# Mutations in a nanobody modeled against a Flavobacterium protein

The target is a carboxypeptidase regulatory-like domain-containing protein from Flavobacterium, possibly a single domain of it. Its site is mostly β-strand, rich in aromatic side chains and bordered by short helices and loops.

Target: MSSCVVPYDAETRLLFETQIVDSNENVLSGVDVEINVSNGNGLGAGNETISYGKTDSNGNIKLVFPSAEFNRGYEIFIQSKENENLGFLPFSFNNLELDNFPDYKLSIPKIYRLTYDESVPVTLQFNPVNGNKKFIDLKIDGVFCPSFTDYNDDEQSYFVNYFYAKKNQTILITYKIENVSTGVIDTNSQEITIGTDAIQTTINY

Starting nanobody: QVQLQESGGGLVQAGGSLRLSCAASGSDGNFDAMTWYRQAPGKQREWVATMVRGGVRFYASSVEGRFTLSRDNAKNTVYLQMNSLKPEDTAVYYCNLDYLGRFYWGQGTQVTVSS

Predicted starting complex, target first:
């Protein structure tokens, strides 16, 4: 019996990469970014930082980290906290799983760091009104800070997804709904006009 | 360490009122959002209402006009005033705090509305 070198037994590495810019597309150097692992959202749940870095002079960051063992209930999340002296919103990507790292990489071309003053909160409420439907994906095109995005397809999207969007733009949301009986996936899109006031958008599915 | 304490649940007749409280401790009194969810037996968890930083309030259509969020800044507490309660409002109500990019959950409080 020979031992097997397999990625799932040993040191599978994941890569996260992005460029961080302000609302005018100026690169932001020195932005702290953390990769964290959590074993749930319960009181006193363990959070562990498994990778950390700062954006370089071109606003770029690459973080390499060990793959979490998802079959043990771990969640990966990526965050950058508010820079209080600069008024920037924090960002986070929560509830990440191995499927979010195709070919072991998550590449986001650009993340906007917005200030509170130049942005407004937007909420996207996904209401499951048909028990045979499942929300499975959300994409937002626009200038926004992904401050509190959470998608969890196993829980059918009953968490409100909110974010801060730059004032005075039109954003495009694209979302996917699966019929759980047939496996058919419908892709839908919707434009949302952002003014200077907070906006709620409700999507029944 | 951030902790949430929910209170105010109970049994009430249809048409009645309850006020739920969600008090946060272990934070500096600022939060990015505080949200109420509810879950009835055998049902999916449902969003109810959110207060974001700055006091903007969002409501699910099923409760708009009947439920009202408010905040006591001195106590770092968000309230959910529930009026004109219906049997379909029966659920465990959960408070969620978004603070500095991380979610914190309460243990839930039972609301039962009898017909």
């Amino acid at each position: 019996m020979s031992s097997c070198v397999v990625p799932y037994d040993a040191e599978t590495r994941l890569l996260f990469e992005t460029q961080i810019v302000d609302s005018n597309e100026n690169v932001l150097s020195g932005v702290d970014v953390e990769i964290n692992v959590s074993n749930g959202n319960g009181l006193g749940a363990g959070n562990e930082t498994i990778s950390y870095g700062k954006t370089d002079s071109n606003g770029n960051i690459k973080l390499v980290f060990p793959s979490a063992e998802f079959n043990r209930g771990y969640e990966i999340f990526i965050q950058s906290k508010e820079n209080e002296n600069l008024g920037f919103l924090p960002f986070s990507f929560n509830n990440l799983e191995l499927d979010n790292f195709p070919d072991y990489k998550l590449s986001i071309p650009k993340i906007y760091r917005l200030t509170y003053d130049e942005s407004v909160p937007v909420t996207l409420q996904f209401n499951p009104v048909n028990g045979n439907k499942k929300f499975i994906d959300l994409k937002i095109d626009g200038v926004f800070c992904p401050s509190f995005t959470d998608y969890n397809d196993d829980e059918q999207s009953y968490f409100v997804n909110y974010f801060y969007a730059k004032k005075n733009q039109t954003i495009l949301i694209t979302y996917k709904i699966e019929n759980v009986s047939t496996g058919v996936i419908d892709t839908n899109s919707q434009e949302i006009t952002i003014g200077t006031d907070a906006i709620q958008t409700t999507i029944n599915y | 360490q951030v902790q949430l304490q929910e209170s105010g649940g109970g049994l009430v007749q249809a048409g009645g009122s309850l006020r739920l409280s969600c008090a946060a401790s272990g934070s500096d009194g600022n939060f990015d959002a505080m949200t109420w969810y509810r879950q009835a037996p055998g049902k999916q968890r449902e969003w109810v209402a959110t207060m974001v930083r700055g006091g903007v309030r969002f409501y699910a259509s099923s409760v708009e006009g009947r439920f009202t969020l408010s905040r006591d800044n001195a106590k770092n507490t968000v309230y959910l005033q529930m009026n004109s309660l219906k049997p379909e409002d029966t659920a465990v109500y959960y408070c969620n705090l978004d603070y500095l990019g991380r979610f914190y959950w309460g243990q839930g409080t039972q609301v039962t509305v009898s017909s």

Numbering is sequential along each chain and follows no antibody scheme. All structures and binding outcomes are predictions from modeled complexes, not measurements. Each candidate mutates the binder and is compared with the working design, the best one so far.

## The CDRs on the strand surface

Phe58Asn + Asp98Val + Phe103His scores far below the starting design. No reliable pose emerges, but the mutations remove the side chains that pack on target Thr123, hydrogen bond to target Tyr162 and pack on target Phe148, respectively. Their separate costs are unknown.

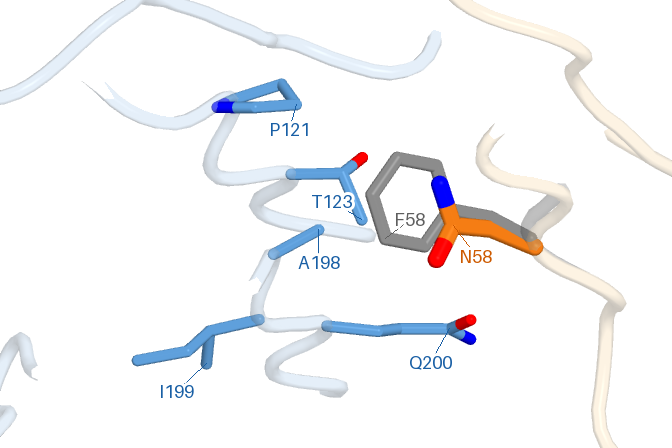
Phe58Asn overlaid on the earlier pose near target Thr123 and Gln200, with the old side chain gray, the new one orange and target residues blue. Only one of the repeated predictions is pictured each time, with dashes for its possible hydrogen bonds; some don't hold up in repeat predictions, and the text doesn't count them.

Asp32Glu + Gly101Ala is expected to enhance affinity and becomes the working design. Glu32 trades a hydrogen bond to target Tyr116 for packing on target Pro90, while Ala101 adds a methyl against target Gln79. The added packing may outweigh the approach of Glu32 to the like-charged target Glu82.

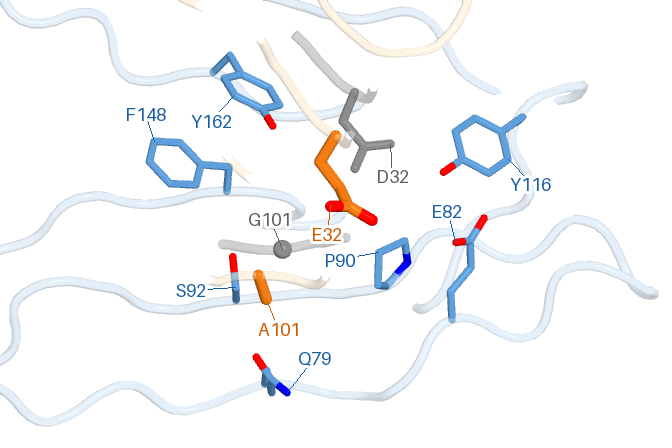
Asp32Glu + Gly101Ala with target Gln79, Glu82, Pro90 and Tyr116.

Phe58Gln + Asp98Leu brings a large predicted loss. The model cannot place this candidate confidently. Leucine cannot make the hydrogen bond from Asp98 to target Tyr162, a possible cause, though position 58 changes too.

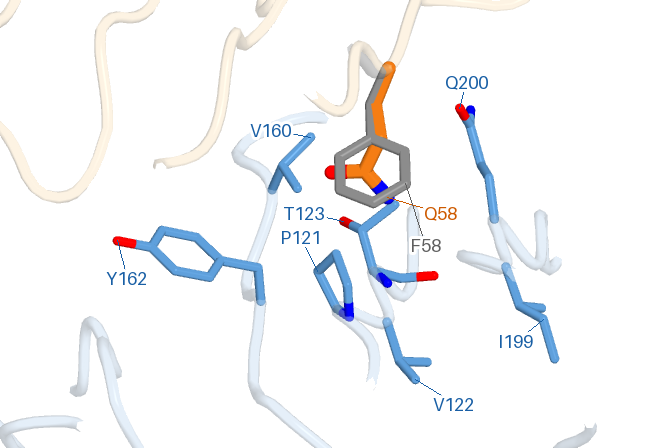
Phe58Gln overlaid on the earlier pose near target Pro121, Thr123 and Gln200.

Val52Gln + Tyr59Thr also scores far lower, with no dependable pose. Val52 packs on target Pro121 and Tyr162, a surface that may disfavor a polar amide. Tyr59 bonds to target Gln200 through its backbone, which threonine could in principle still do.

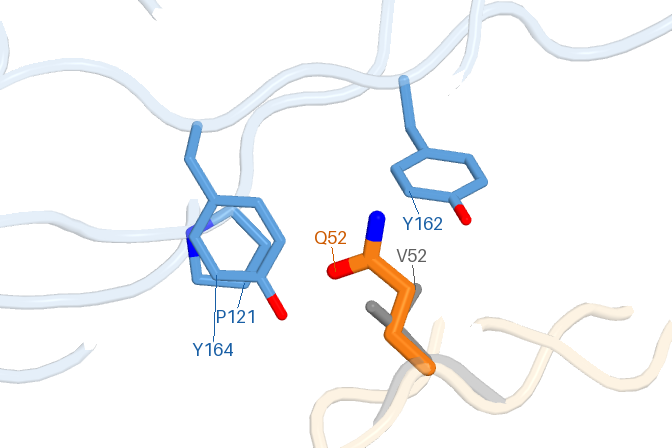
Val52Gln overlaid on the earlier pose near target Pro121, Tyr162 and Tyr164.

Gly55Asp + Val56Ile + Phe58Gln is expected to reduce affinity sharply, and its placement is uncertain. Gly55 has no stable contact, while Val56 rests on target Pro121 and Ala198. Lost glycine flexibility or extra bulk at 56 could disturb CDR2.

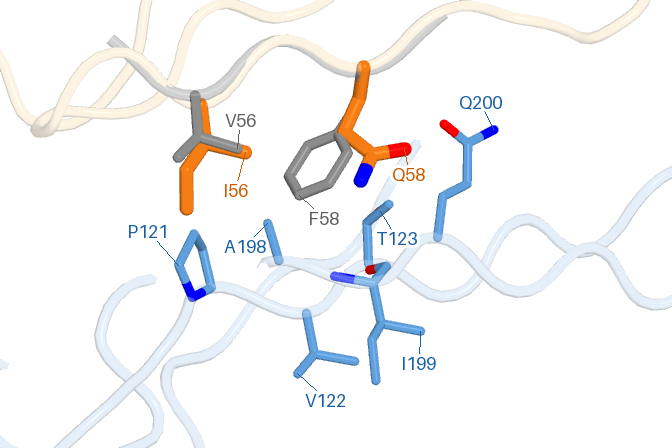
Phe58Gln + Val56Ile overlaid on the earlier pose near target Pro121, Thr123 and Ala198.

Arg53Glu + Ala101Met gives a large predicted loss and no trustworthy pose. Arg53 forms a salt bridge with target Glu82, so reversing its charge could introduce repulsion. Methionine may also crowd the spot where Ala101 meets target Gln79.

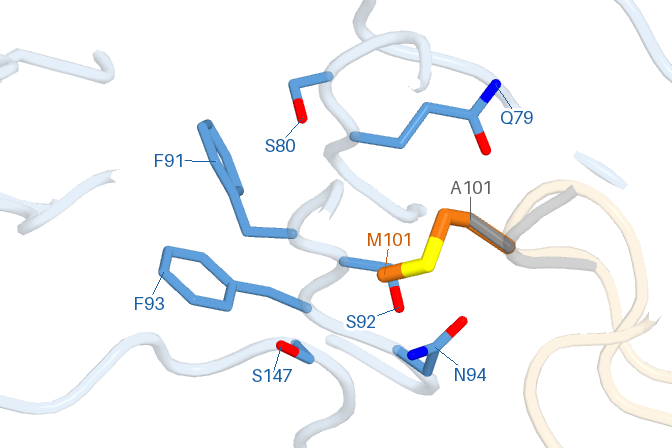
Ala101Met overlaid on the earlier pose near target Gln79, Phe91 and Ser92.

Val56Ile + Phe58Gln + Asp98Leu scores far below the working design, again without a settled pose. It alters the packing around target Pro121 and gives up the side-chain bond to target Tyr162, and these effects cannot be separated.

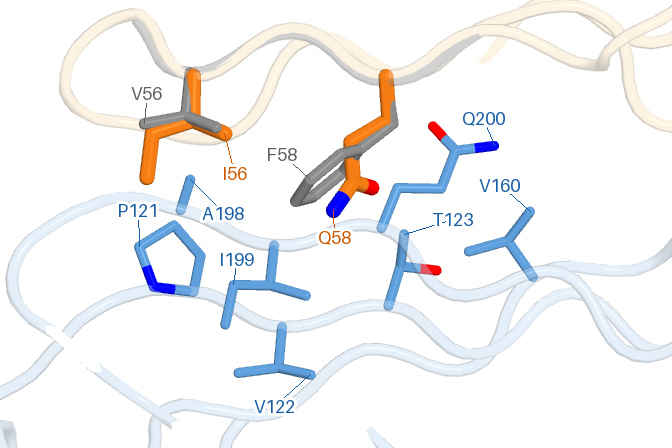
Phe58Gln + Val56Ile overlaid on the earlier pose near target Pro121, Ala198 and Gln200.

## CDR3 and the CDR2 strand

Phe103Val + Tyr104Met is expected to reduce affinity. Val103 still packs on target Phe148, but presumably covers it less well than an aromatic ring. Met104 only grazes target Gly42, where the tyrosine had no lasting contact.

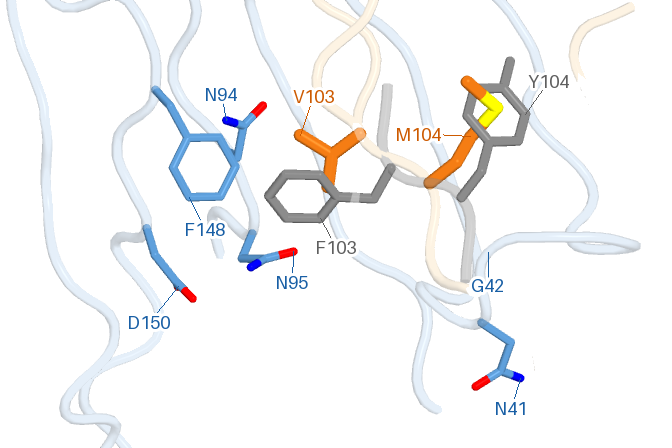
Phe103Val + Tyr104Met with target Gly42, Asn94 and Phe148.

Phe58Gly + Leu100Tyr produces a large predicted loss. Glycine gives up the packing of Phe58 on target Pro121, Val122, Thr123, Ala198 and Gln200. The binder shifts and Tyr59 loses its backbone bond, which new packing of Tyr100 on target Glu84 apparently cannot offset.

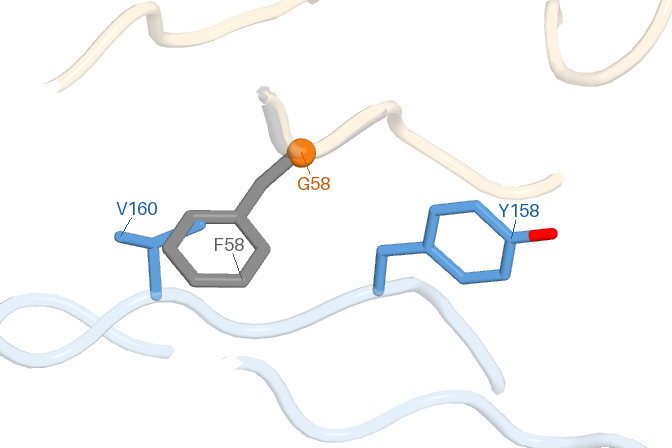
Phe58Gly near target Tyr158 and Val160, with the old binder overlaid on the new pose.

Phe58Tyr + Tyr59Arg scores far lower and yields no credible pose. It adds a hydroxyl to the ring lying on target Thr123 and a charge beside the backbone bond to target Gln200. The contacts do not show which matters.

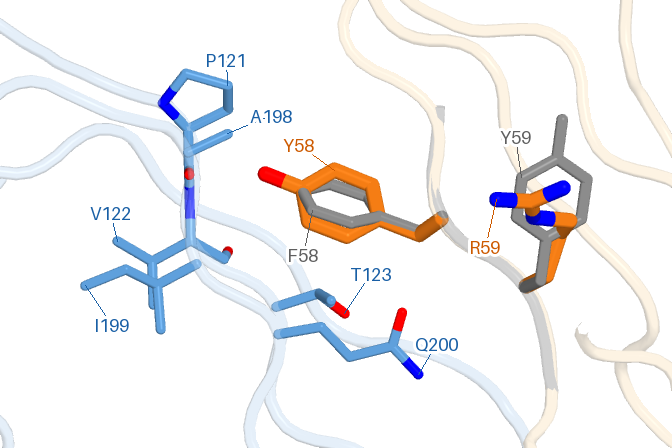
Phe58Tyr + Tyr59Arg overlaid on the earlier pose near target Thr123, Ile199 and Gln200.

Tyr59Lys + Leu100Glu + Phe103Tyr is a predicted loss. Lys59 keeps the backbone bond to target Gln200, and Glu100 loses a faint contact with target Gln79. Tyr103 hydrogen bonds to the backbone of target Phe148 in place of packing on that residue, possibly a poor exchange.

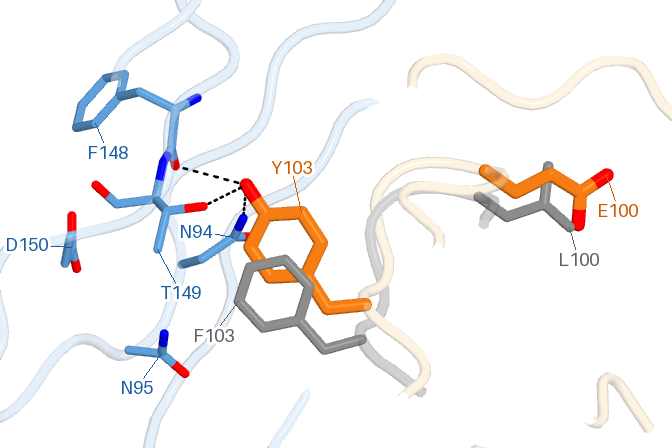
Phe103Tyr + Leu100Glu with target Asn94, Phe148 and Asp150.

Val52Phe + Phe58Gln + Asp98Asn is expected to enhance affinity, and all three are carried forward. Phe52 extends the packing on target Pro121 and Tyr162 to Tyr164. Gln58 hydrogen bonds to target Thr123 and the Ile199 backbone, while Asn98 keeps the bond to target Tyr162 and adds one to Ser147. Binder Glu32 also gains a backbone bond to target Tyr164. Since Gln58 appeared in earlier predicted losses, its value may depend on the accompanying mutations.

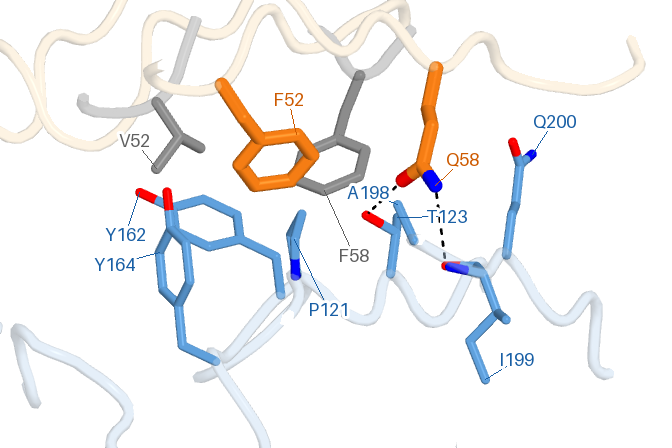
Phe58Gln + Val52Phe with target Thr123, Tyr162, Tyr164 and Ile199.

## Around target Tyr116, Pro121 and Lys81

Arg53Ser + Asn98Gln + Leu100Phe scores below the new working design. Ser53 bonds to target Tyr164 but leaves Tyr116, and the longer Gln98 bonds to the target Ser147 backbone but loses Tyr162. These losses seem to outweigh the packing of Phe100 on target Lys81.

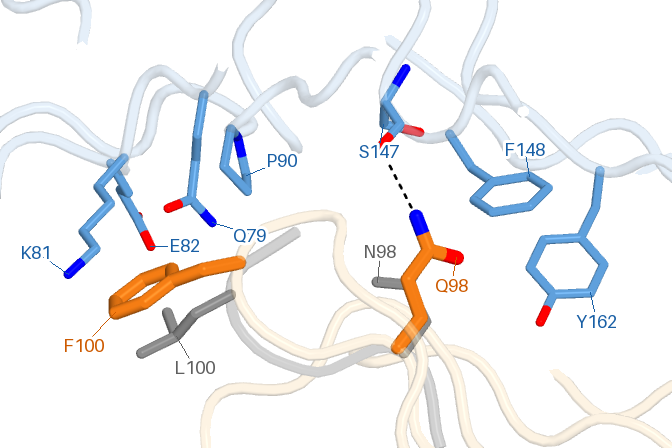
Leu100Phe + Asn98Gln with target Lys81, Ser147 and Tyr162.

Arg53His + Arg102Ile gives a predicted gain and joins the working design. His53 still packs on target Tyr116 and trades the hydrogen bond there for a backbone bond to target Tyr164. Ile102 gives up a salt bridge with target Glu75 and only brushes target Gly44, Lys81 and Phe148. Removing positive charge near that lysine may help, but the contacts do not fully explain the result.

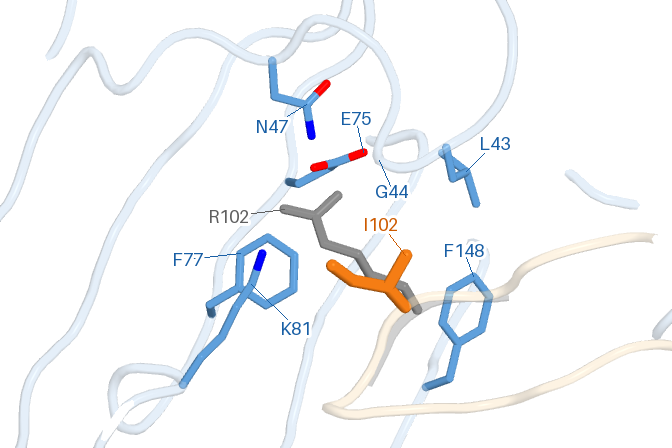
Arg102Ile with target Gly44, Glu75, Lys81 and Phe148.

Thr35Glu + Gln58Glu + Leu100Tyr is expected to reduce affinity greatly, and no firm pose is found. Glutamate lacks the amide donor that Gln58 probably offers the target Ile199 backbone. Glu35 could also bury a charge near target Tyr162, and tyrosine adds bulk beside target Lys81.

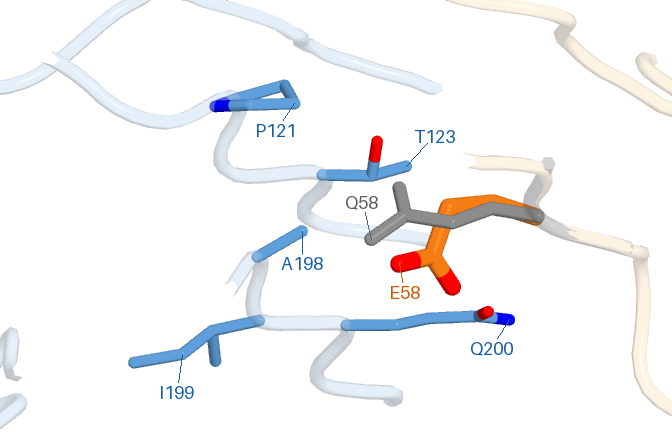
Gln58Glu overlaid on the earlier pose near target Thr123, Ile199 and Gln200.

Phe52Ser + Leu100Ile + Ile102Leu scores far lower and cannot be placed reliably. The isomer swaps near target Lys81 are conservative, so the likelier cause is losing the ring that covers target Pro121, Tyr162 and Tyr164.

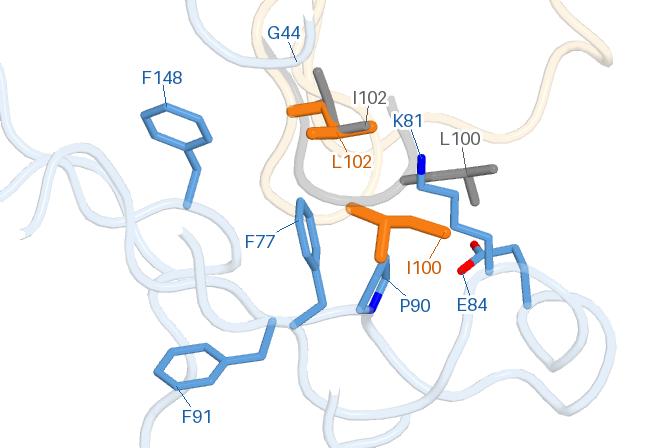
Ile102Leu + Leu100Ile overlaid on the earlier pose near target Gly44, Lys81 and Phe148.

Asn30Lys + His53Phe + Val56Trp leads to a large predicted loss. Lys30 hardly reaches target Glu82, and Phe53 keeps the histidine's contacts. Trp56 extends to target Val120 and the binder shifts, suggesting that the larger ring is hard to accommodate.

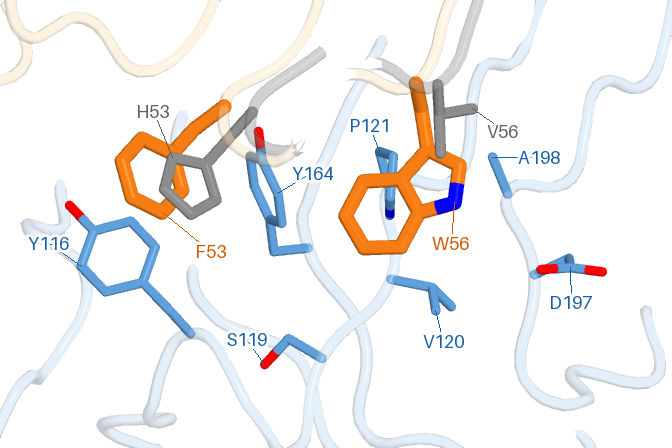
Val56Trp + His53Phe with target Tyr116, Val120, Pro121 and Ala198.

Glu32Gln + Val56Tyr + Tyr59Glu scores far below the working design. Gln32 gains a bond to target Tyr116, Tyr56 spreads onto target Val120 and Asp197, and Glu59 keeps its backbone bond. However, binder Gln58 loses its hydrogen bonds, perhaps displaced by the bulk at 56.

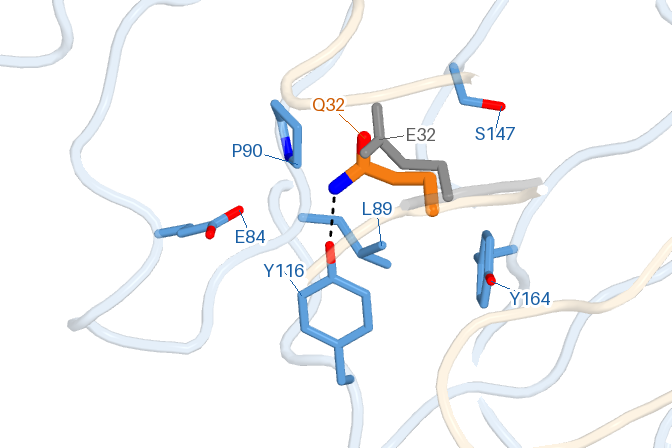
Glu32Gln with target Pro90, Tyr116, Ser147 and Tyr164.

## The whole interface

The best design carries Asp32Glu + Val52Phe + Arg53His + Phe58Gln + Asp98Asn + Gly101Ala + Arg102Ile. It scores far above the start, with a confidently modeled interface.

Final nanobody: QVQLQESGGGLVQAGGSLRLSCAASGSDGNFEAMTWYRQAPGKQREWVATMFHGGVRQYASSVEGRFTLSRDNAKNTVYLQMNSLKPEDTAVYYCNLNYLAIFYWGQGTQVTVSS

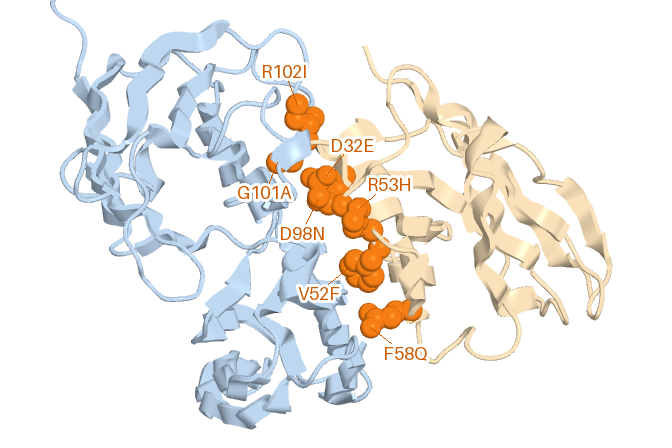
The final complex, with the target pale blue, the binder pale orange and side chains that differ from the start as orange spheres.

The predictions favor aromatic packing combined with well-placed neutral hydrogen-bonding groups, although no mutation is tested alone. On the binder, Phe52 covers target Pro121, Tyr162 and Tyr164, His53 packs on target Tyr116, and Phe103 packs on target Phe148. Amides suit positions 58 and 98: glutamine for target Thr123 and the Ile199 backbone, and the shorter asparagine for target Ser147 and Tyr162. Glu32 and the small Ala101 fit around target Pro90, and position 102 needs no charge.

The predictions argue against side chains larger than valine at 56, polar replacements at 52, aliphatic ones at 98 and acids at 53 or 58. Tyr59, Leu100 and Phe103 are best retained, since every candidate that replaces one of them is a predicted loss.